The target is a response regulator receiver protein from Arthrobacter crystallopoietes.

Target sequence: MLWRQGLVMSGRDALELARDAFREQAWGQAYARFGVADSDSRLAPADLELYARASFLTGRDDACVSLLDRAYHQLLDSGEHEQAAECAFWLGFNLINRGEMAQAGGWLARAEKLVPATPDDSPIRGLLLVPAACRHSCRATVPAPSSSSPWPAGLAAPRGSRS

Starting binder sequence: MREVIRKIVEFASIFYPKSKETFLFIFHLLFLYGVEYDPDISRIFSNEDLRSEFARRLQDYLETHPDYSVDEAVDFLEDVIDEILR

Co-folded model of the target and the binder:
Amino acid sequence: MLWRQGLVMSGRDALELARDAFREQAWGQAYARFGVADSDSRLAPADLELYARASFLTGRDDACVSLLDRAYHQLLDSGEHEQAAECAFWLGFNLINRGEMAQAGGWLARAEKLVPATPDDSPIRGLLLVPAACRHSCRATVPAPSSSSPWPAGLAAPRGSRS
Amino acid sequence: MREVIRKIVEFASIFYPKSKETFLFIFHLLFLYGVEYDPDISRIFSNEDLRSEFARRLQDYLETHPDYSVDEAVDFLEDVIDEILR
């Protein structure tokens, strides 16, 4: 008997269990069950995003980055430019948190290139200012301790006409 | 610390007002703040067990308190951070 036939349980069953585990905040179980579902069939971008989130929340940063990369490319191929830009942003943000600045810059640039294809009121237009402003400020000389806010004021503006 | 947490909650609420995504945005903003300015907070996110526990506590709070105020969320975050870093 071929060992590949021992996988009688469908990827759909594993996927339903993964989504249930995620809703129940059992992210370790969600990560494991999304892994089973992923080995059985190609995950849609929405499920890749949950899988990436479960990976991140359990400290599996490399898996998170890889899964967001896959979601980004699927979303880009289907013309979902705002969602693709969001994946690139979160991927870049994850890399900043890990100190991987060169790679993070590349992903943030990918997100920025998609901005013209997003609605003018898209949250991504405001979100892209946060890592750039903080990274620029931190890489410059540490300013005098008189600073009252760690965040640029412009990033607090209402959603919409931000550019 | 309390003032930073307040700014993070207020800032996240502008972009993701009281949605399931608000939890993730607060989580990432606090992580970024820890990496840049606060090594104790950074330790929460560099330890897999602490990261997962903080995430569970935060998401559970937001899901069971859908009408939380900024002050309530700030109080909660301070308590969880202090407890985890104990």

All structures and effects on binding described here are computed predictions, not laboratory measurements.

## Candidate 1

Is the binder with K7F, F11L and L24W predicted to bind more poorly than its parent, the starting design?

Result: No, it is predicted to bind better, and becomes the parent.

On binder helix 2, W24 keeps leucine's contacts with target R53 and F56, and its broad ring also reaches L57. On helix 1, L11 gives up target V130 and L155, and F7 finds no steady partner. Elsewhere, binder H28 gains a hydrogen bond to target N94, and binder E36 a salt bridge to target R135. The tryptophan may help, but no change is tested alone.

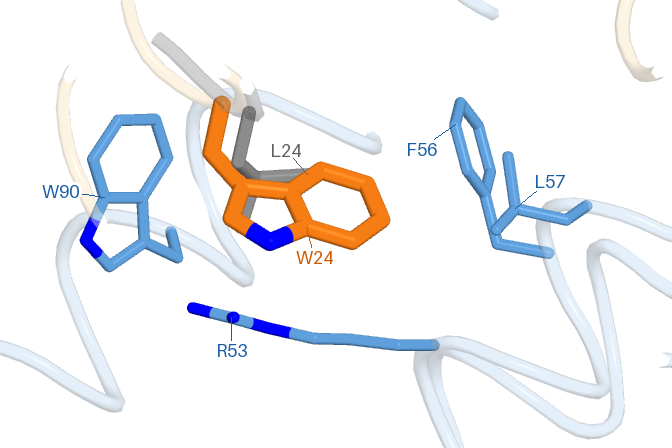
L24W beside target R53, F56, L57 and W90, with the old side chain gray, the new one orange and target residues blue. These views use one predicted model apiece and draw its polar contacts as dashes; the text follows the consensus of the predictions, so the two can differ.

## Candidate 2

Evaluate E21Y with E36F: is the predicted binding better, worse or equivalent?

Result: Worse. The parent stays.

Both helix 2 glutamates lose salt bridges, E21 with target R53 and E36 with target R135. Y21 rests against target E86 and W90 instead, F36 has no stable contact, and the binder shifts. Neutral rings probably suit these arginines less well than acids do.

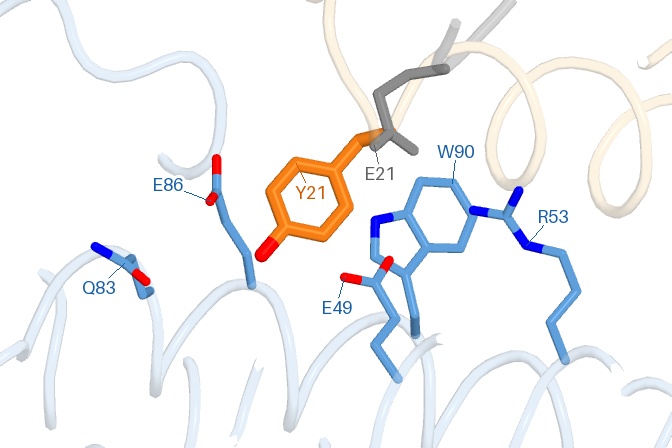
E21Y with target R53, E86 and W90.

## Candidate 3

With I14K, W24L and E36F, is binding predicted to be better, worse or the same?

Result: Far worse. The parent stays.

Binder L24 contacts target R53 and W90 but lets go of F56 and L57. F36 again sacrifices the salt bridge, only grazing target I96 and M101. Position 14 has no steady partner before or after. Reduced packing and the lost charge pair may both contribute.

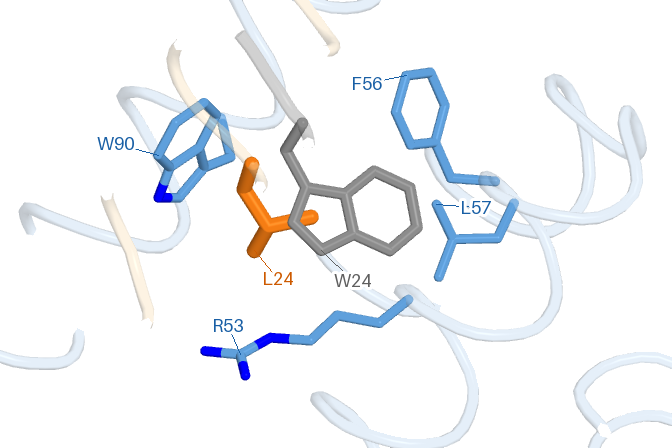
W24L with target R53, F56, L57 and W90.

## Candidate 4

Is the H28F, R51Y variant predicted to be a poorer binder than the parent?

Result: Yes, far poorer, and it is set aside.

No reliable pose emerges, so only the old contacts can guide us. Binder H28 sits against target F56, W90 and F93 and hydrogen-bonds with N94 and N97. Binder R51, on helix 4, bonds to the target F56 backbone and pairs with D61. Phenylalanine lacks histidine's polar nitrogens and tyrosine lacks arginine's charge, so either change could be responsible.

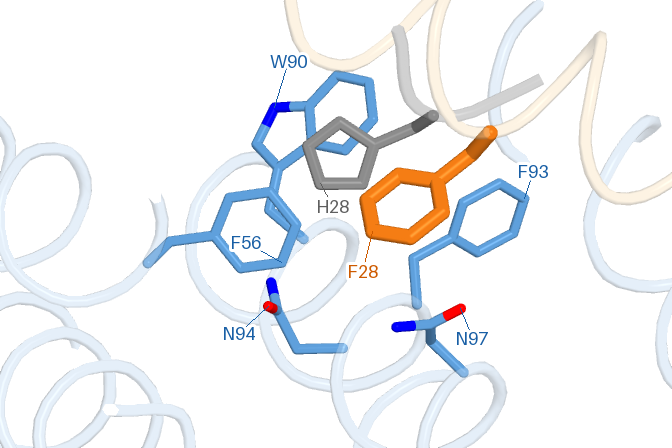
H28F with target F56, W90, F93, N94 and N97.

## Candidate 5

Evaluate F23Y with D60N: a better, worse or equivalent binder in the prediction?

Result: Better. This becomes the parent.

Binder Y23 brushes target F22 and R53, where phenylalanine had no steady contact. N60, on helix 4, keeps aspartate's hydrogen bond to target Q25 without the charge. Binder Q59 now bonds to Q25 too, while binder Y16 and W24 settle against target W90. The gain may come from these neighbors.

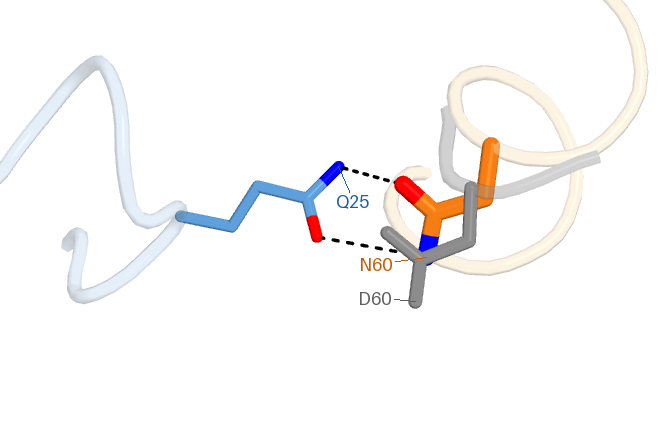
D60N with target Q25.

## Candidate 6

Do E3Q, W24Y and N60S make predicted binding better, worse or the same?

Result: About the same. The parent stays.

Binder Y24 loses target L57 but holds R53, F56 and W90. S60 preserves the bond to target Q25, and Q3 just skims T141. A smaller ring and a small hydroxyl seem able to do much the same jobs.

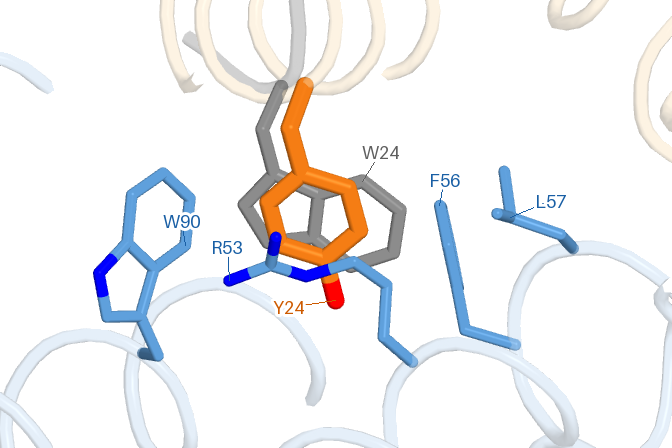
W24Y with target R53, F56, L57 and W90.

## Candidate 7

Is the V4T, H28D variant expected to bind more poorly than the parent?

Result: No, it is predicted to be about equivalent. The parent stays.

Binder D28 keeps target W90, loses F56, F93 and N94, and forms a salt bridge with R53 as the pose shifts. T4 drops a faint contact with target C138. The new charge pair may compensate for histidine's lost interactions.

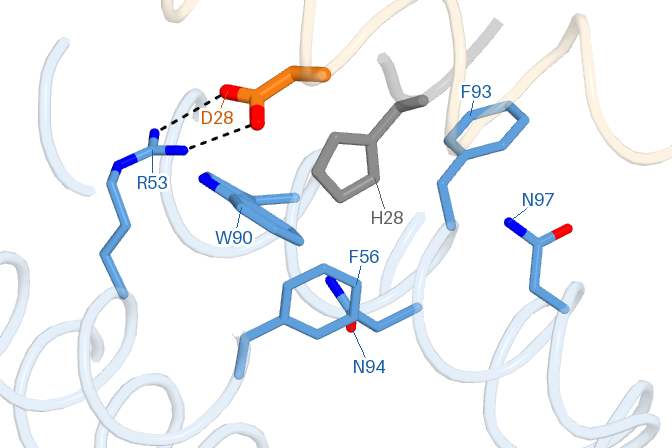
H28D with target R53, F56, W90, F93 and N94.

## Candidate 8

Evaluate F7L, R51K and R56Q together: better, worse or equivalent predicted binding?

Result: Far worse. The parent stays.

The binder cannot be placed with confidence. In the parent, F7 touches target C134, R51 engages target F56, L57 and D61, and R56 lies along target Q25 and W27, bonding to the Q25 backbone. Lysine keeps the charge but, like glutamine, lacks arginine's flat, hydrogen-bonding guanidinium group, which may matter here.

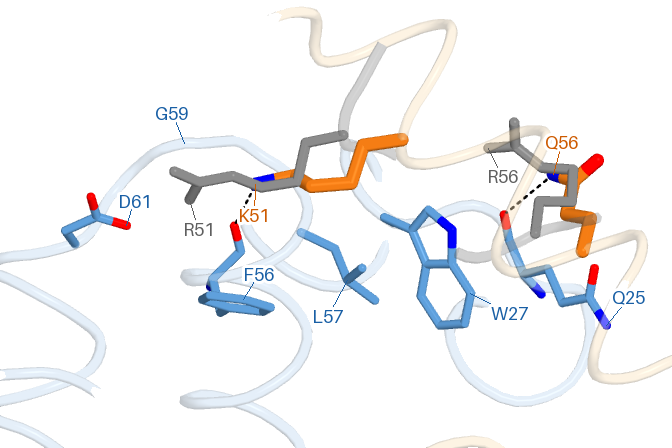
R51K and R56Q with target Q25, W27, F56, L57 and D61.

## Candidate 9

Is the W24I, E36G variant predicted to be better, worse or the same?

Result: About the same. The parent stays.

Binder I24 still covers target R53, F56 and W90, so an aromatic ring appears optional. G36 loses the salt bridge to target R135 with no clear net cost, which suggests that this loss alone does not explain candidates 2 and 3.

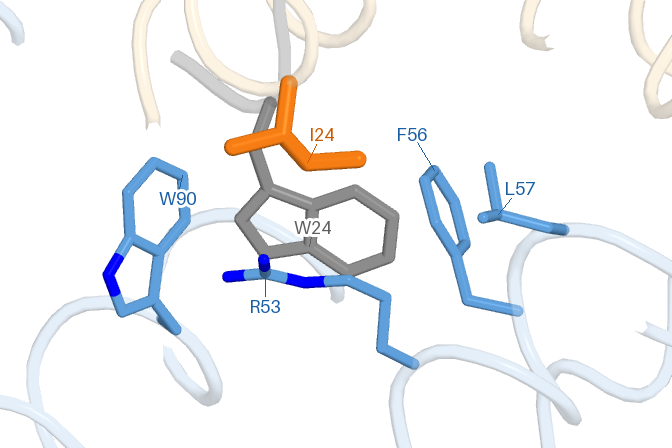
W24I with target R53, F56, L57 and W90.

## Candidate 10

Do R56L and N60T give a poorer predicted binder than the parent?

Result: Yes, far poorer. Neither is kept.

Binder T60 still bonds to target Q25. L56 touches Q25 but loses W27 and the backbone hydrogen bond, which leucine's side chain cannot make. Binder Q59 and H28 also lose bonds, to target Q25 and N94. Removing the arginine is the likelier cause, though it is not isolated.

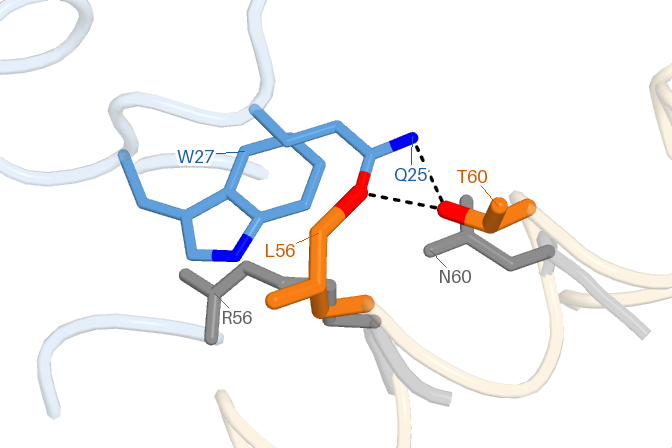
R56L and N60T with target Q25 and W27.

## Candidate 11

Evaluate F27H with V35T: is the modelled binding better, worse or equivalent?

Result: Far worse. The parent stays.

Binder H27 keeps target F56 but loses L57, T35 loses a light touch on target N97, and the pose moves. Both changes make helix 2 more polar, and histidine is probably a poor match for the greasy F56 and L57 patch.

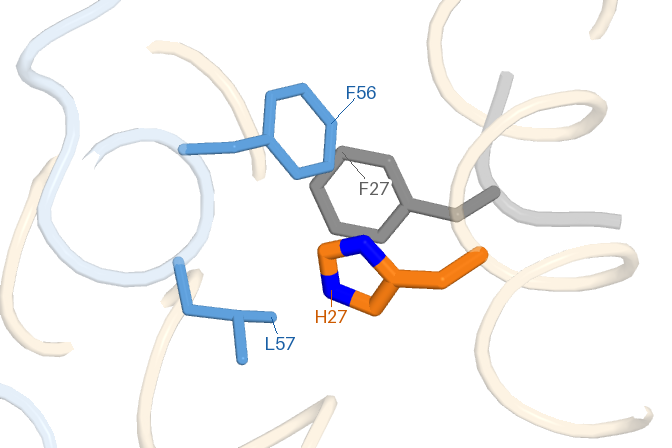
F27H with target F56 and L57.

## Candidate 12

With F15Y, F25Y and E48N, is binding expected to be better, worse or the same?

Result: Worse. The parent stays.

Binder F15, on helix 1, lies against target G126, L127 and V130, whereas Y15 only grazes P123. Y25 retains target W90 and L127, and N48 retains T58. The clearest loss is at position 15, where the nonpolar surface may not accommodate a hydroxyl.

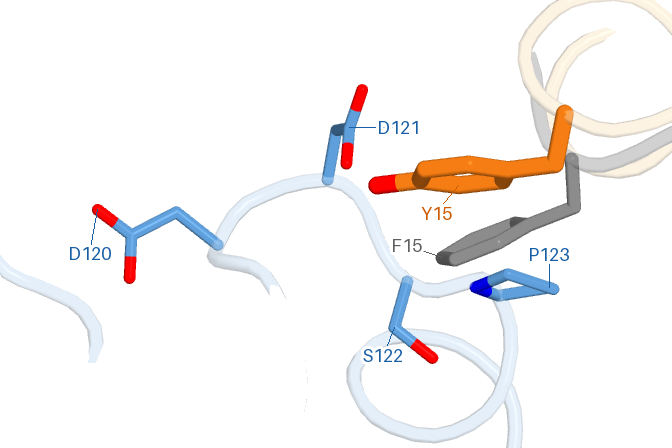
F15Y near target D120, D121, S122 and P123, with the old binder overlaid on the new pose.

## Candidate 13

Is the E3K, L32A, S52T variant predicted to be a poorer binder?

Result: Yes, poorer. The parent stays.

Binder L32 reaches target F93, C134 and R135, but the short A32 merely brushes N97. K3 gains target L155, and T52 keeps W27 while adding a bond to the L57 backbone. These gains apparently fail to offset the lost packing.

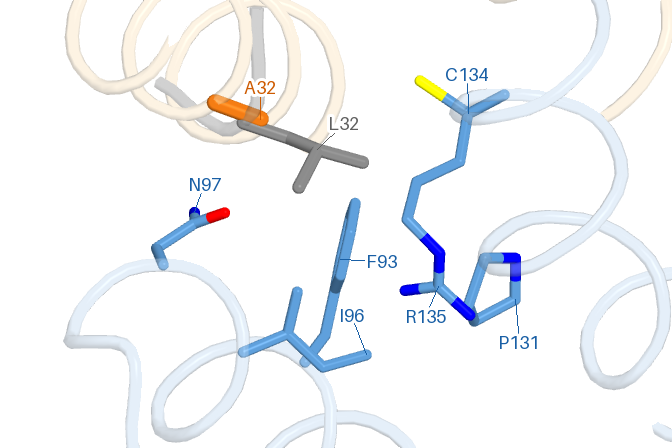
L32A with target F93, N97, C134 and R135.

## Candidate 14

Evaluate V35S with A55F: better, worse or equivalent in predicted binding?

Result: Far worse. The parent stays.

Binder F55 adds target L57 to alanine's contact with W27, and S35 loses its slight contact with target N97. The pose shifts, and binder W24 leaves target F56 and W90. The bulky ring may wedge the binder away, although candidate 11 also made position 35 polar and fared badly.

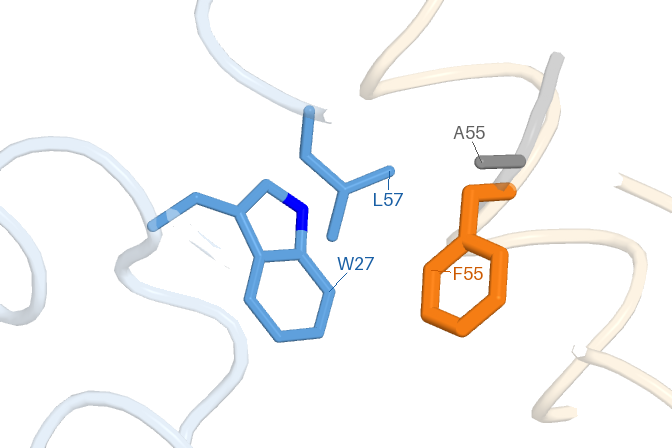
A55F with target W27 and L57.

## Candidate 15

Do F27M and L32M make predicted binding better, worse or the same?

Result: Better. This becomes the parent.

Binder M32 keeps target F93, C134 and R135 and extends to I96 and P131. M27 gives up target F56 but holds L57, which binder Y23 now also touches. Flexible, nonpolar methionine plausibly fills the site around position 32 more fully, though either change could contribute.

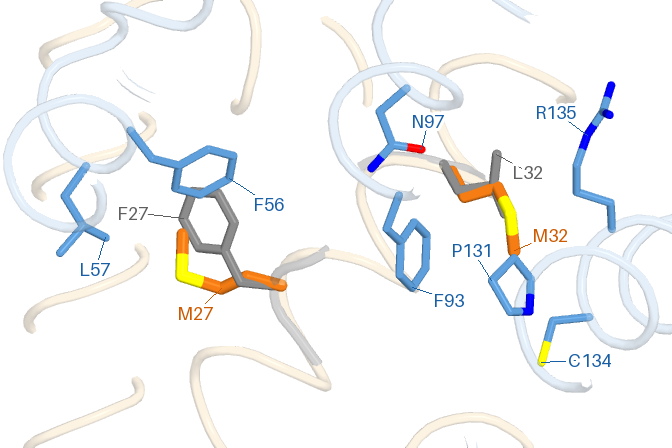
L32M and F27M with target F56, L57, F93, P131, C134 and R135.

## Candidate 16

Is the R2T, E3D, E78S variant expected to bind more poorly than the parent?

Result: Yes, far more poorly. The parent stays.

None of these binder positions, on helices 1 and 5, steadily contacts the target before or after. Yet the pose shifts, and binder H28 and M32 lose their hold on target N97 and P131, respectively. The contacts do not explain why.

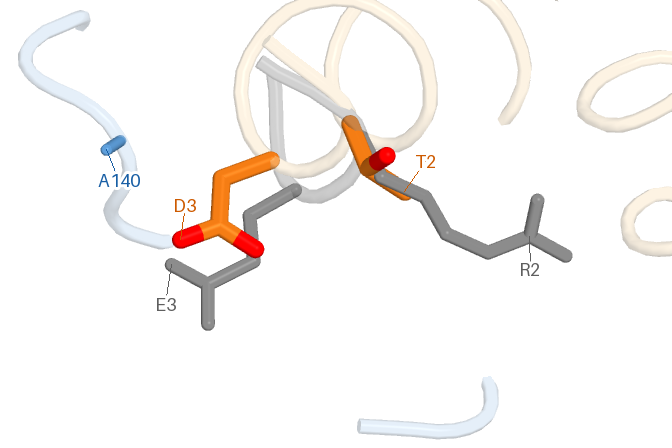
E3D and R2T near target A140, with the old binder overlaid on the new pose.

## Candidate 17

Evaluate H28T with N60Q: a better, worse or equivalent predicted binder?

Result: Far worse. The parent stays.

Binder Q60 maintains the bond to target Q25, but T28 retains only W90 of histidine's partners. The pose shifts, pulling binder F15 off target L127 and V130. Unlike aspartate, threonine offers no compensating salt bridge, which may explain the drop.

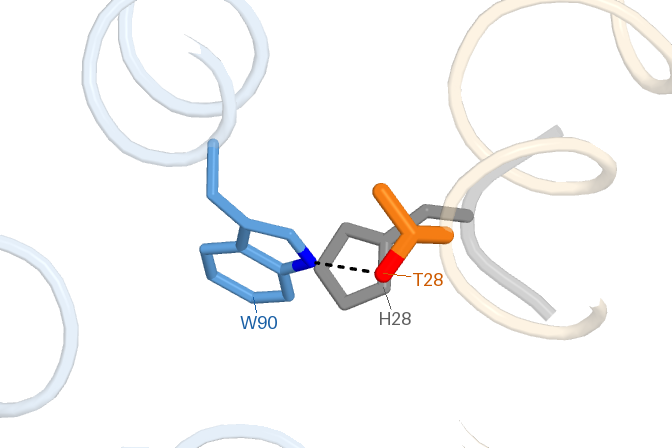
H28T with target W90, with the old binder overlaid on the new pose.

## What the predictions favor

The best design is candidate 15, which carries K7F, F11L, F23Y, L24W, F27M, L32M and D60N. It is predicted to bind far better than the start, with a confidently modelled interface.

Final binder sequence: MREVIRFIVELASIFYPKSKETYWFIMHLLFMYGVEYDPDISRIFSNEDLRSEFARRLQNYLETHPDYSVDEAVDFLEDVIDEILR

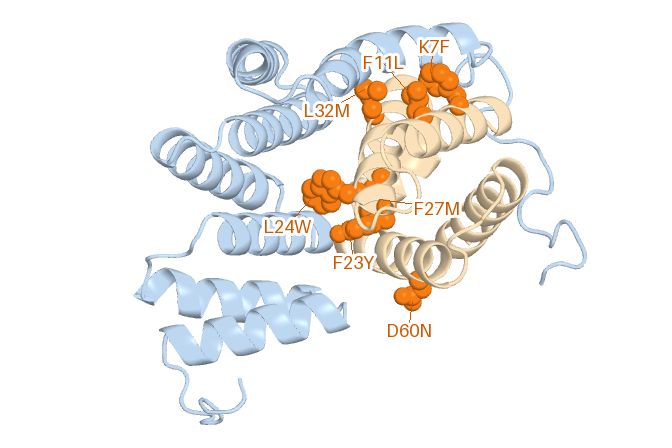
The final complex, with the target pale blue, the binder pale orange and side chains that differ from the start as orange spheres.

Because every candidate combines changes, preferences at single positions are inferences. Along binder helix 2, the predictions favor a sizeable hydrophobic residue at 24 (tryptophan, tyrosine or isoleucine) against target R53, F56 and W90. They favor a nonpolar residue at 27 against target L57, and a long one such as methionine at 32 between target F93 and C134. H28 combines aromatic packing with hydrogen bonds to target N94 and N97, though aspartate is tolerated in a shifted pose. E21 pairs with target R53, while the E36 salt bridge appears dispensable.

On either side, the predictions favor binder F15 against target G126, L127 and V130, and arginines at 51 and 56 to grip the target backbone at F56 and Q25. Binder position 60 suits a small polar partner for target Q25, such as asparagine or serine.

The changes to avoid, as far as these predictions go, are replacing either arginine, shrinking 32, putting phenylalanine or threonine at 28, adding bulk at 36 or 55, and making 15, 27 or 35 more polar.